The target was oxidized purine nucleoside triphosphate hydrolase.

Target sequence: MVQLTIHATLCFIIHANRVLLLKKNPGLFGAGKWNAPGGKLQPKETAEHCATREVYEETGLEVQQLRKIGTLVFFKYNKRENPDWIAHVFLTKQFHGTIKESKEGILQWYPIDQPPLDEMWEDDRYWYNHAIEGRSFRGDFYFRGDFEKLVDHKDRASRARLTIK

Starting minibinder sequence: MKFSELSKEEQEKYIKGLSAALPYNEALNVILKLYQDGEITEDEYVELLNINDDINIAKDDAAQ

The predicted pose of the binder on its target:
Amino acid sequence: MVQLTIHATLCFIIHANRVLLLKKNPGLFGAGKWNAPGGKLQPKETAEHCATREVYEETGLEVQQLRKIGTLVFFKYNKRENPDWIAHVFLTKQFHGTIKESKEGILQWYPIDQPPLDEMWEDDRYWYNHAIEGRSFRGDFYFRGDFEKLVDHKDRASRARLTIK
Amino acid sequence: MKFSELSKEEQEKYIKGLSAALPYNEALNVILKLYQDGEITEDEYVELLNINDDINIAKDDAAQ
């Protein structure tokens, strides 16, 4: 039996000190919780192209100047190897267009210092601030069950903040 | 010589050099393409991503 790792992106869009979040339908990373727009890589697709495509599909916005800011690796069923998800995290302040009604869920702008952490995945509280503050980061998160409970994590980030244009 | 013919230590050394020289996302693109082309396994991909992530964190701190 070969386990299939899901390769995905998340793209934080920042505007006027707010971040755009999506509460997605069940079935994929971030399902049932608020998260940044994103989705799974298509075959041979780069992570940046995936992030751009998924943002357009989910929000109607055409993002530009994406900065890769971090990597998240997720393990289910108490595993410590053979990850279940790998997410490449991007940040941008540049986009065109207007938000359309999402078929993927509900879109809402939140103040960047007031994310709905209680309605986000348990791991987000350990890396969200790294991302919003423009600090490059890596996080490994270990869950019991099928993402039922976060039981351990390892995360690290730069001390320096990146200037996001 | 093909990347897949390198030893684990040689692969890691090559990626450390690449990550030091290239922007974060561009080094990712190289590693991702190696994986998508079947030249490295999933486990190797995760290890090389970890190297790229750590090198980029160090580069950002050094640029401060």

All structures and effects on binding described here were computed predictions rather than measurements.

The first trial made the changes Tyr24Asp/Asn50Trp in the starting binder and was predicted to weaken binding. In binder helix 2, Tyr24 had lain across target Lys68, Ile69 and Gly70, hydrogen bonding to Lys68 and Thr71. The short aspartate reached only Lys68, with which it formed a salt bridge. In helix 3, Trp50 still touched target Arg138 but lost the asparagine's hydrogen bond to Arg156. Either loss could have mattered. The start remained the template, the best design so far and the basis for the next trial.

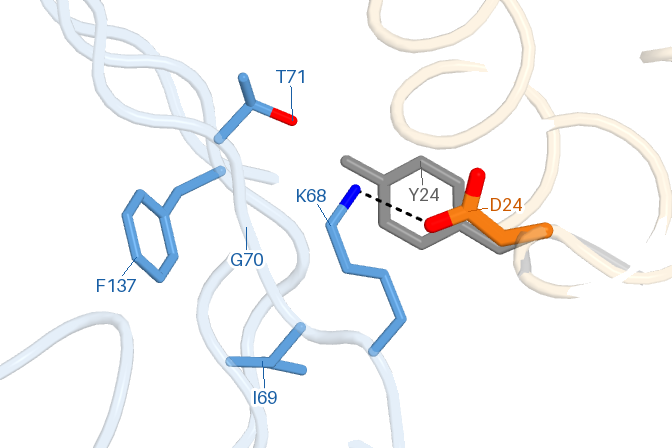
Tyr24Asp is shown with the old side chain in gray, the new one in orange and target residues, including Lys68, Ile69, Gly70 and Thr71, in blue. The close-ups each come from a single predicted structure, whose polar contacts are dashed; only those that persist from model to model count as bonds in the text.

With Asn29Asp/Asp60Pro, the modelled interface deteriorated sharply, and the binder could not be placed reliably. Asn29 in helix 2 had touched target Thr46, while Asp60, late in helix 3, had hydrogen bonded to target Ser136 and touched Leu162. Proline lacks a polar side chain and tends to disrupt helices, making it a plausible cause, although its effect was not isolated.

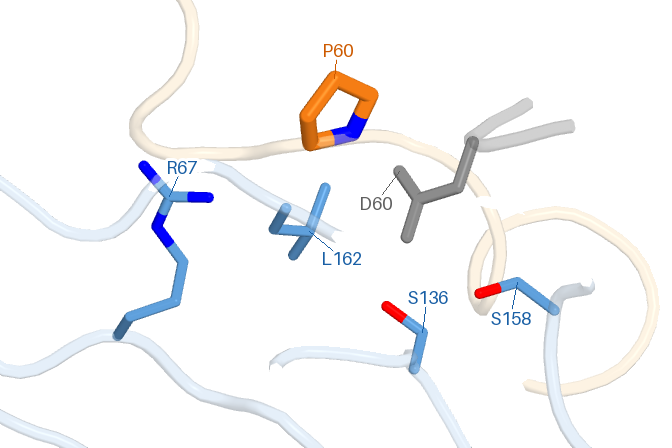
Asp60Pro is laid onto the template's pose near target Arg67, Ser136, Ser158 and Leu162.

Tyr45Ala/Asp61Gln, both in helix 3, was predicted to weaken binding greatly and gave no dependable complex. The Tyr45 ring had rested against target His7 and Ile86 and hydrogen bonded to His88, all beyond the likely reach of alanine. Asp61 had formed a salt bridge with target Arg159 and hydrogen bonds to that loop's backbone. Glutamine can hydrogen bond but has no charge to pair with arginine.

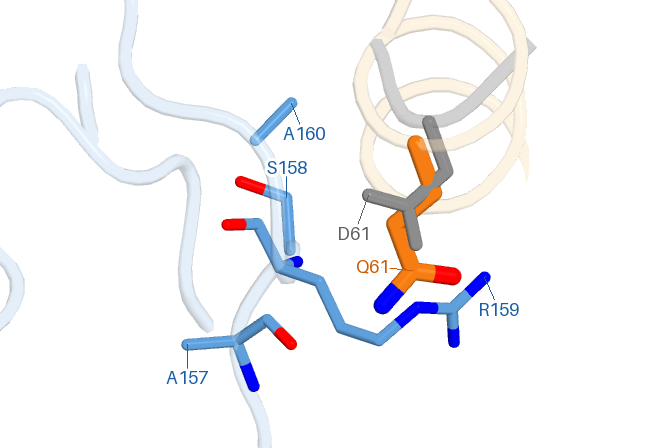
Asp61Gln is overlaid on the template's pose beside target Ser158, Arg159 and Ala160.

The single change Asp53Leu made the modelled interface deteriorate severely, leaving the binder's position uncertain. From the middle of helix 3, Asp53 had hydrogen bonded to target Thr71 and formed a salt bridge with Arg138. Leucine has a similar branched shape but can do neither, which suggested that this site depended on the carboxylate's chemistry.

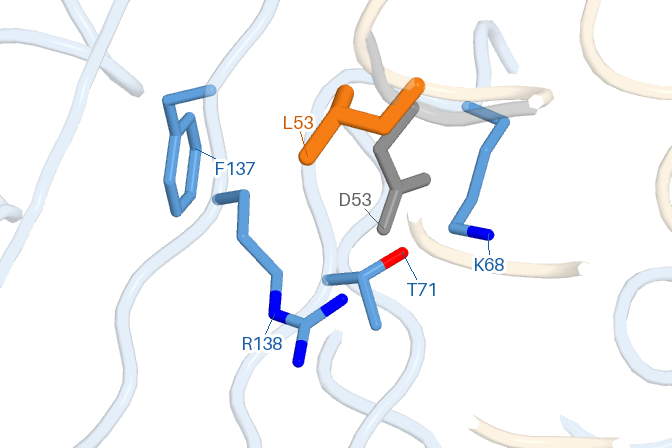
Asp53Leu appears with target Lys68, Thr71, Phe137 and Arg138.

Tyr24Lys was predicted to weaken binding by a wide margin. No reliable arrangement emerged, so only the old contacts could be interpreted. A flat ring covering the target strand from Lys68 to Gly70 had become a flexible, positively charged chain. Losing the ring was probably costly, and repulsion from target Lys68 may have added to the cost.

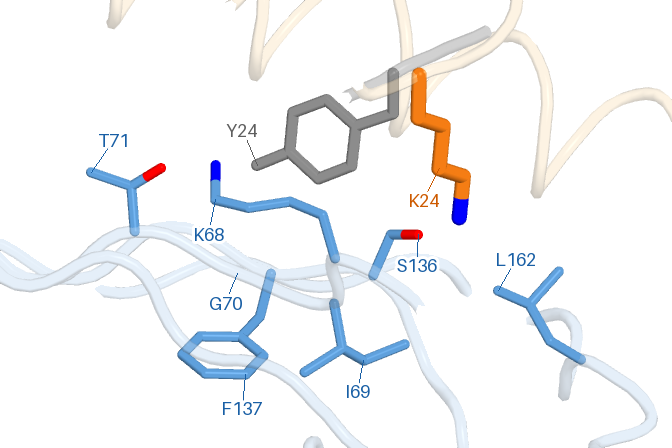
Tyr24Lys is placed on the template's pose by target Lys68, Ile69, Gly70 and Thr71.

Under Asn25Gln/Val46Trp, the modelled interface deteriorated greatly, with no trustworthy placement of the binder. Asn25 in helix 2 had hydrogen bonded to target Glu48 and touched Lys68 and Phe90. Val46 in helix 3 had sat against target Pro83. Both replacements were larger, so crowding was a possible explanation.

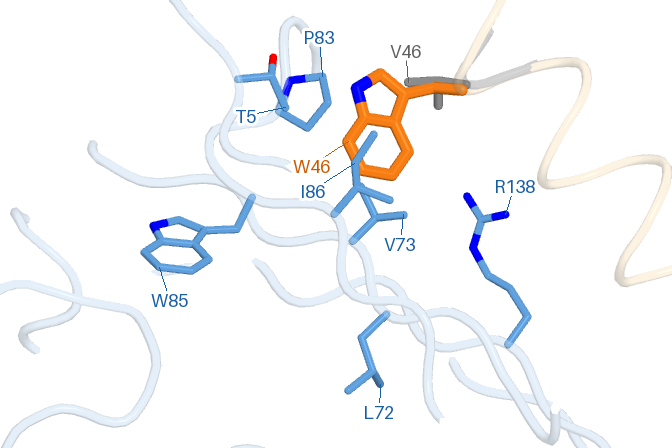
Val46Trp is superimposed on the template's pose among target Val73, Pro83, Trp85 and Ile86.

Tyr24Glu/Val46Trp was predicted to weaken binding severely, and the binder settled into a different pose. Glu24 left the tyrosine's site and formed a salt bridge with target Arg159. Trp46 lay against target Ser136, Phe137, Arg138, Arg156 and Ala157, much of the patch that binder Ile57 had occupied. Contacts that looked attractive individually thus came at the expense of the original arrangement.

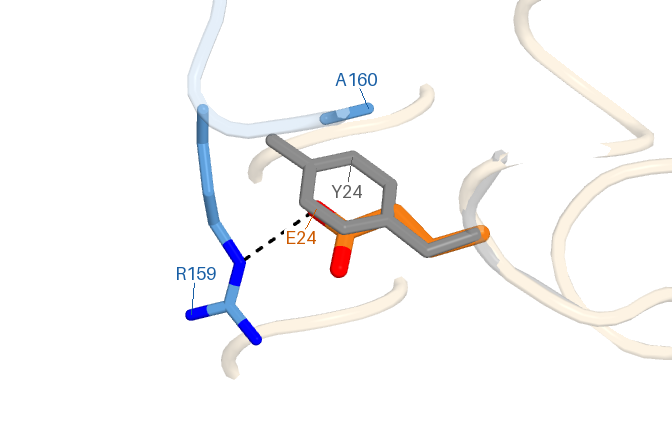
Tyr24Glu is shown near target Arg159 and Ala160, with the old binder laid onto the new pose.

With Asp37Glu/Asn50Glu, the modelled interface improved. Glu50 replaced a hydrogen bond to target Arg156 with a salt bridge and stayed against Arg138. An acid plausibly suited these arginines, despite the like charge of target Asp140 nearby. Binder Asp60 also gained a salt bridge to target Arg67. In helix 2, however, Glu37 lost the salt bridge to target Lys44, and binder Tyr24 lost its hydrogen bonds. Neither change could be credited alone, and both entered the template.

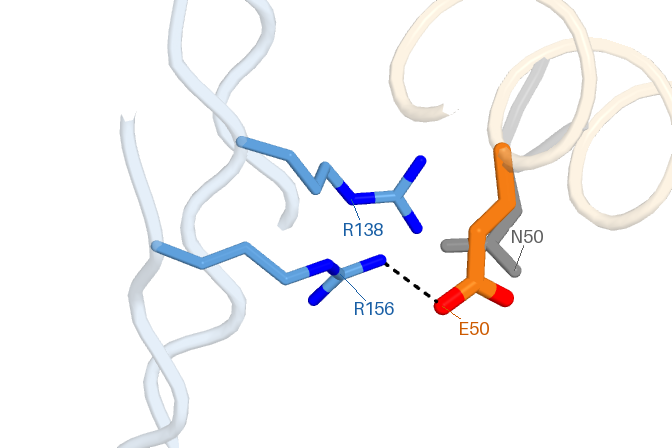
Asn50Glu is drawn with target Arg138 and Arg156.

Leu28Tyr/Gln36Lys, both in helix 2, was predicted to weaken binding greatly. Tyr28 kept the leucine's contacts with target Lys68 and His88, reached Ala47 and added a hydrogen bond to His88. Lys36 still bonded to the backbone of target Glu45 but no longer touched Lys44. Binder Tyr24, Leu32 and Leu49 each lost some packing. The larger ring may have displaced its neighbours, or target Lys44 may have repelled the new lysine.

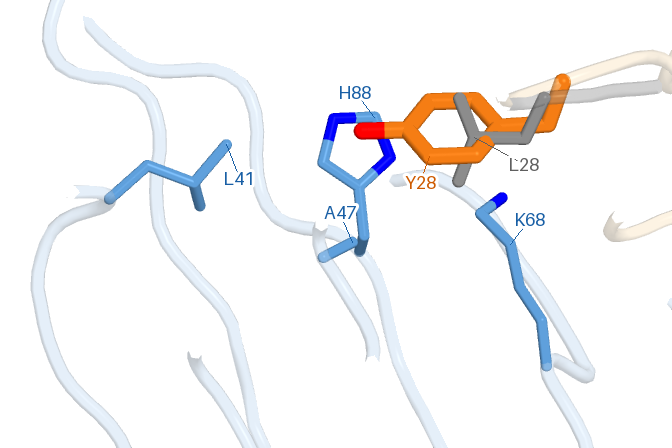
Leu28Tyr sits among target Leu41, Ala47, Lys68 and His88.

After Ile57Gly, the modelled interface deteriorated sharply, and the complex could not be predicted with confidence. Ile57 in helix 3 had nestled among target Ser136, Phe137, Arg156, Ala157 and Ser158. Glycine offers no side chain to cover such a patch and also makes helices less stable, so both packing and shape probably suffered.

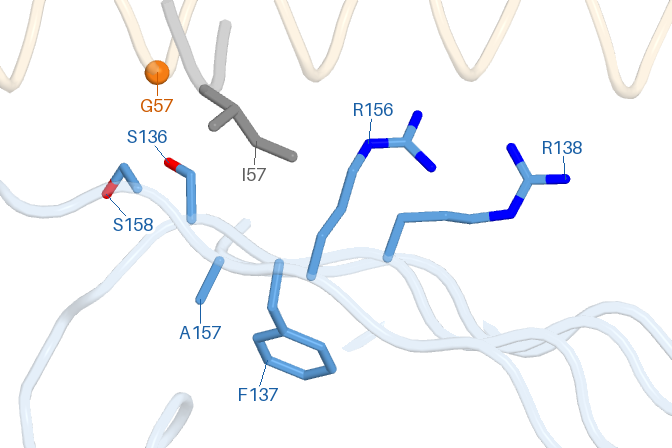
Ile57Gly is shown against target Ser136 to Arg138 and Arg156 to Ser158.

Glu42Asp/Asp53Tyr, both in helix 3, was predicted to weaken binding by a large amount. Asp42 kept a hydrogen bond to target Thr5 and touched Pro83. Tyr53 bonded to the backbone of target Ser136 and Arg156, but gave up the Thr71 hydrogen bond and the Arg138 salt bridge. Binder Tyr24 and Leu49 also lost packing. The result fitted the need for an acid at position 53 suggested by Asp53Leu, though Asp42 may have contributed.

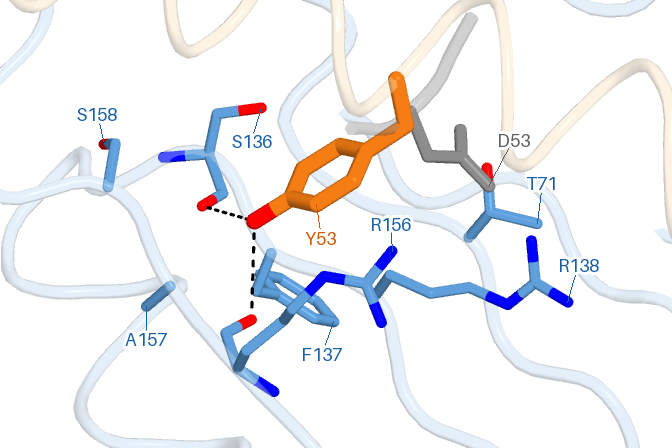
Asp53Tyr appears beside target Thr71, Ser136, Phe137, Arg138 and Arg156.

Asp43Lys was predicted to strengthen binding. Early in helix 3, Asp43 had only grazed target Asn82, and the lysine found no lasting partner, so local contacts did not explain the result. Elsewhere, hydrogen bonds returned from binder Tyr24 to target Thr71 and from binder Asn56 to target Ser136, perhaps reflecting a small shift in seating. Lys43 was carried into the template.

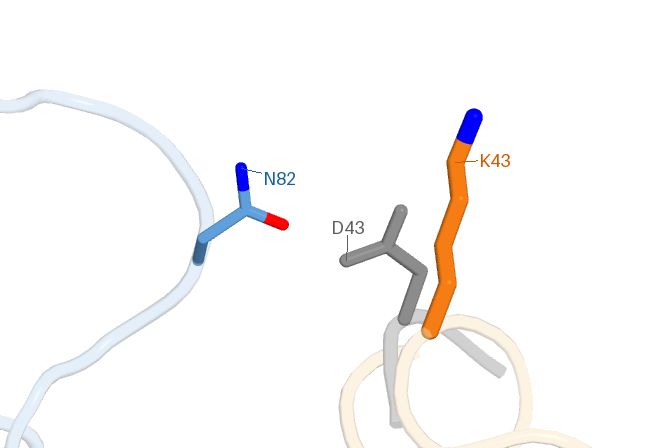
Asp43Lys is drawn next to target Asn82.

The modelled interface improved with Glu37Asp/Glu42Thr. Returning to aspartate at position 37 restored the salt bridge with target Lys44, which suggested that length mattered as well as charge in forming it. Thr42 gave up the glutamate's hydrogen bonds to target Thr5 and leaned on Pro83, a nonpolar surface suited to its methyl group. Binder Tyr35 also regained a hydrogen bond to target His7. The separate effects were unknown, and the template took both changes.

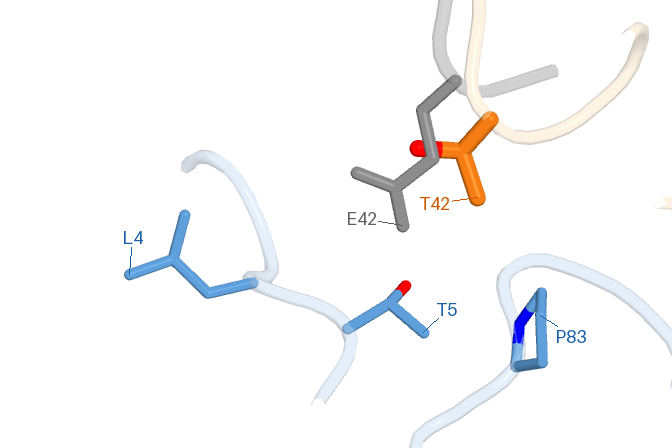
Glu42Thr is shown with target Leu4, Thr5 and Pro83.

Leu32Tyr, in helix 2, was predicted to weaken binding. Leucine had fitted against target Leu41 and Thr46, whereas tyrosine touched Leu41 and His7. A turn further along, binder Gln36 and Asp37 lost contacts with the target loop at Lys44 and Glu45, including the salt bridge. The bulkier ring may have pushed this end of the helix away from the loop.

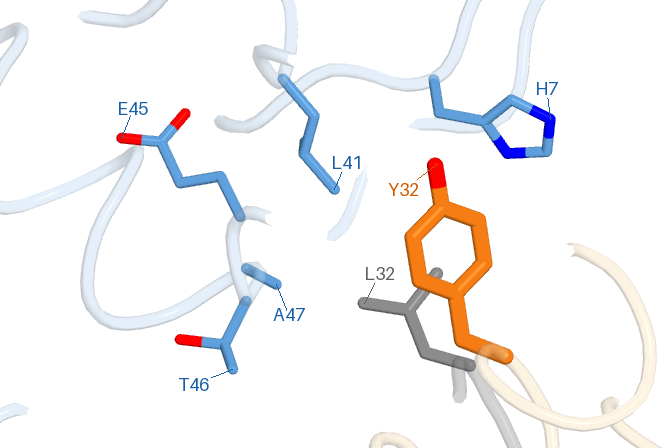
Leu32Tyr appears among target His7, Leu41, Glu45 and Thr46.

Asn25Leu/Asp37Glu left predicted binding essentially unchanged. Leu25 could not hydrogen bond to target Glu48 but lay against it, Lys68 and Phe90, while Glu37 again lost its hold on target Lys44. Binder Asn29 picked up a hydrogen bond to target Glu48, and binder Val46 reached target Val73 and Ile86. Gains and losses apparently balanced, and the template was kept.

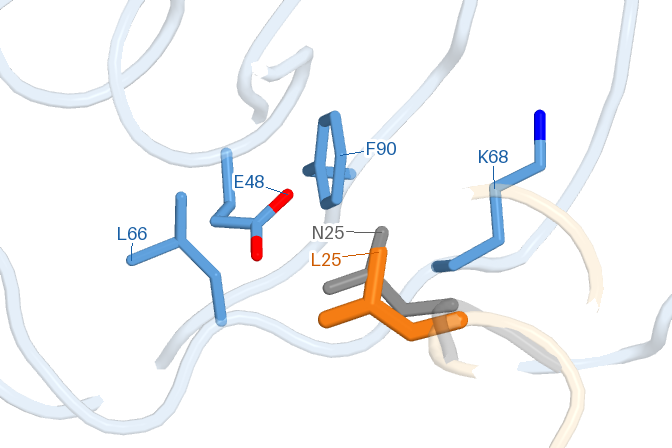
Asn25Leu is drawn with target Glu48, Leu66, Lys68 and Phe90.

With Asp37Lys/Ile57Phe, the modelled interface deteriorated. Lys37 carried the same charge as target Lys44, its predecessor's partner, and made no stable contact. Phe57 covered most of the isoleucine's patch, exchanging target Ala157 for Arg138, while binder Asp60 lost its bond to the backbone of target Ser136. The charge reversal, a poorer fit of the ring, or both could have been responsible.

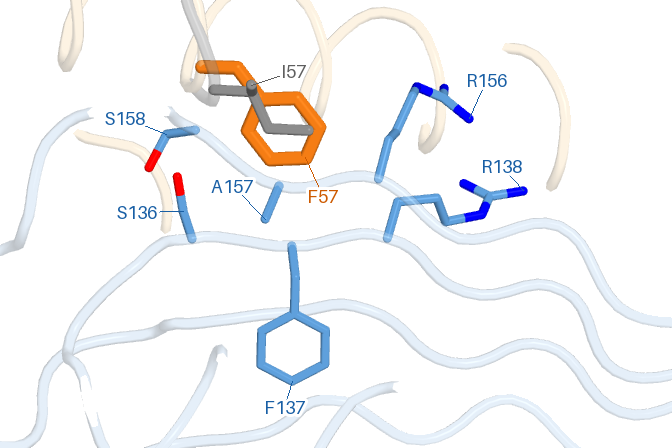
Ile57Phe lies beside target Ser136 to Arg138 and Arg156 to Ser158.

Tyr35Thr/Tyr45Arg was predicted to weaken binding. These tyrosines had converged on target His7 from helices 2 and 3. The short Thr35 lost contact, and Arg45 hydrogen bonded to target His7 but left Ile86 and His88. Binder Leu32 also came away from target Leu41 and Thr46. New polar contacts, including a salt bridge from binder Glu50 to target Arg138, seemingly could not make up for the lost packing.

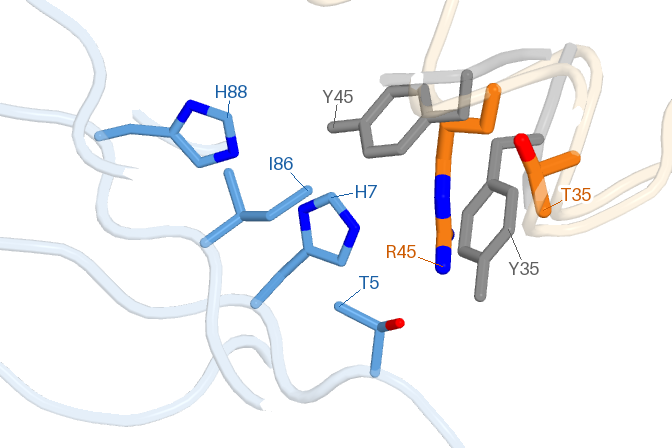
Tyr35Thr/Tyr45Arg is shown with target Thr5, His7, Ile86 and His88.

The modelled interface deteriorated under Tyr24Glu/Gln36Asp. Glu24 merely brushed target Lys68, where the ring had covered the strand. The shorter Asp36 lost the glutamine's hydrogen bonds with target Lys44 and Glu45, although binder Asn25 gained backbone partners at target Leu66 and Lys68. The changes were not separated, but acidic and basic replacements of Tyr24 had alike fared poorly, pointing to the value of its ring.

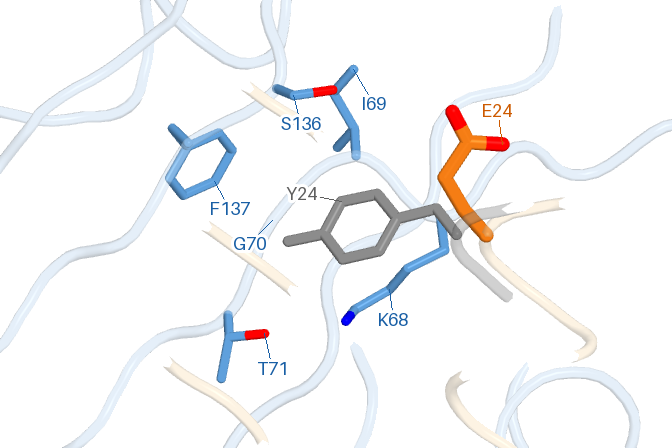
Tyr24Glu appears by target Lys68, Ile69, Gly70 and Thr71.

Leu49Ile made no appreciable difference to predicted binding. Leucine in helix 3 had rested on target His88, while isoleucine made only glancing contact with target Thr71, Ile86, His88 and Arg138. The site seemed to tolerate different branching in a hydrophobic side chain of equal size. The template retained leucine.

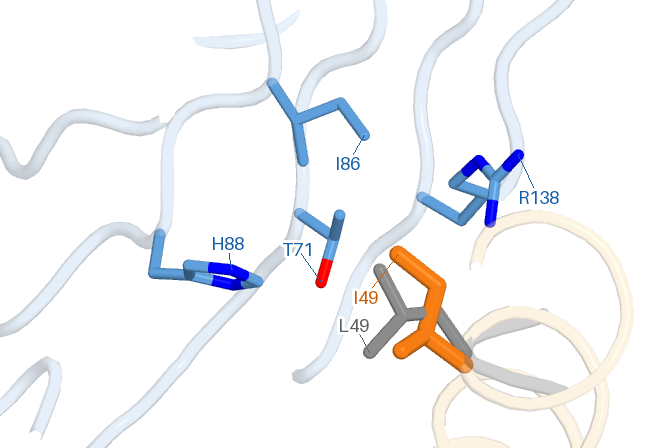
Leu49Ile is drawn among target Thr71, Ile86, His88 and Arg138.

The best design overall carried Glu42Thr/Asp43Lys/Asn50Glu, with position 37 back at its original aspartate. Its interface was modelled with confidence, and the changes together were predicted to strengthen binding greatly over the start.

Its sequence: MKFSELSKEEQEKYIKGLSAALPYNEALNVILKLYQDGEITTKEYVELLEINDDINIAKDDAAQ

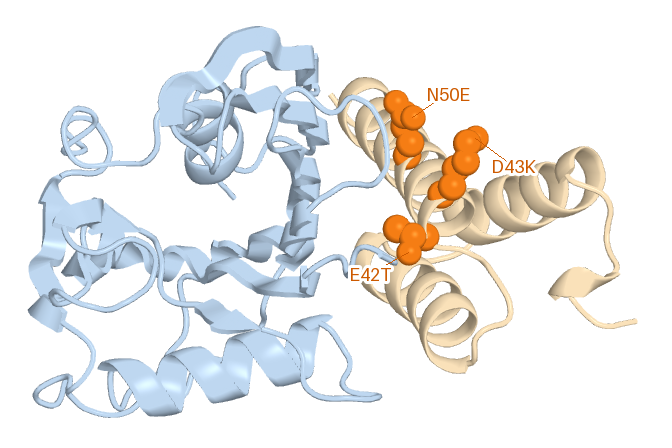
The whole final complex is shown with the target in pale blue, the binder in pale orange and the Glu42Thr/Asp43Lys/Asn50Glu side chains as orange spheres.

The predictions favored a binder whose helix 3 presented acids to the target's arginines. Binder Asp53 paired with target Arg138, binder Glu50 and Asp54 with target Arg156, binder Asp60 with target Arg67 and Arg161, and binder Asp61 with target Arg159. Single changes gave the clearest support for three binder anchors: a carboxylate at position 53, a substantial hydrophobic side chain such as isoleucine at 57, and the tyrosine ring at 24.

Around these, the favored binder kept leucines at 28 and 32, tyrosines at 35 and 45 against target His7, and Gln36 and Asp37 beside target Lys44. It also had a small threonine at 42 and a lysine at 43 with no direct partner. Apart from positions 32 and 43, these preferences rested on paired changes. Position 49 accepted leucine or isoleucine, and Leu25 was tolerated together with Glu37.

The predictions argued against placing a charge at binder position 24, removing the acid at 53, or putting glycine or proline into the contacting stretch of helix 3. Designs with larger aromatic residues at 28, 32, 46, 50, 53 or 57 also fared worse, often gaining a local contact while losing others across the interface.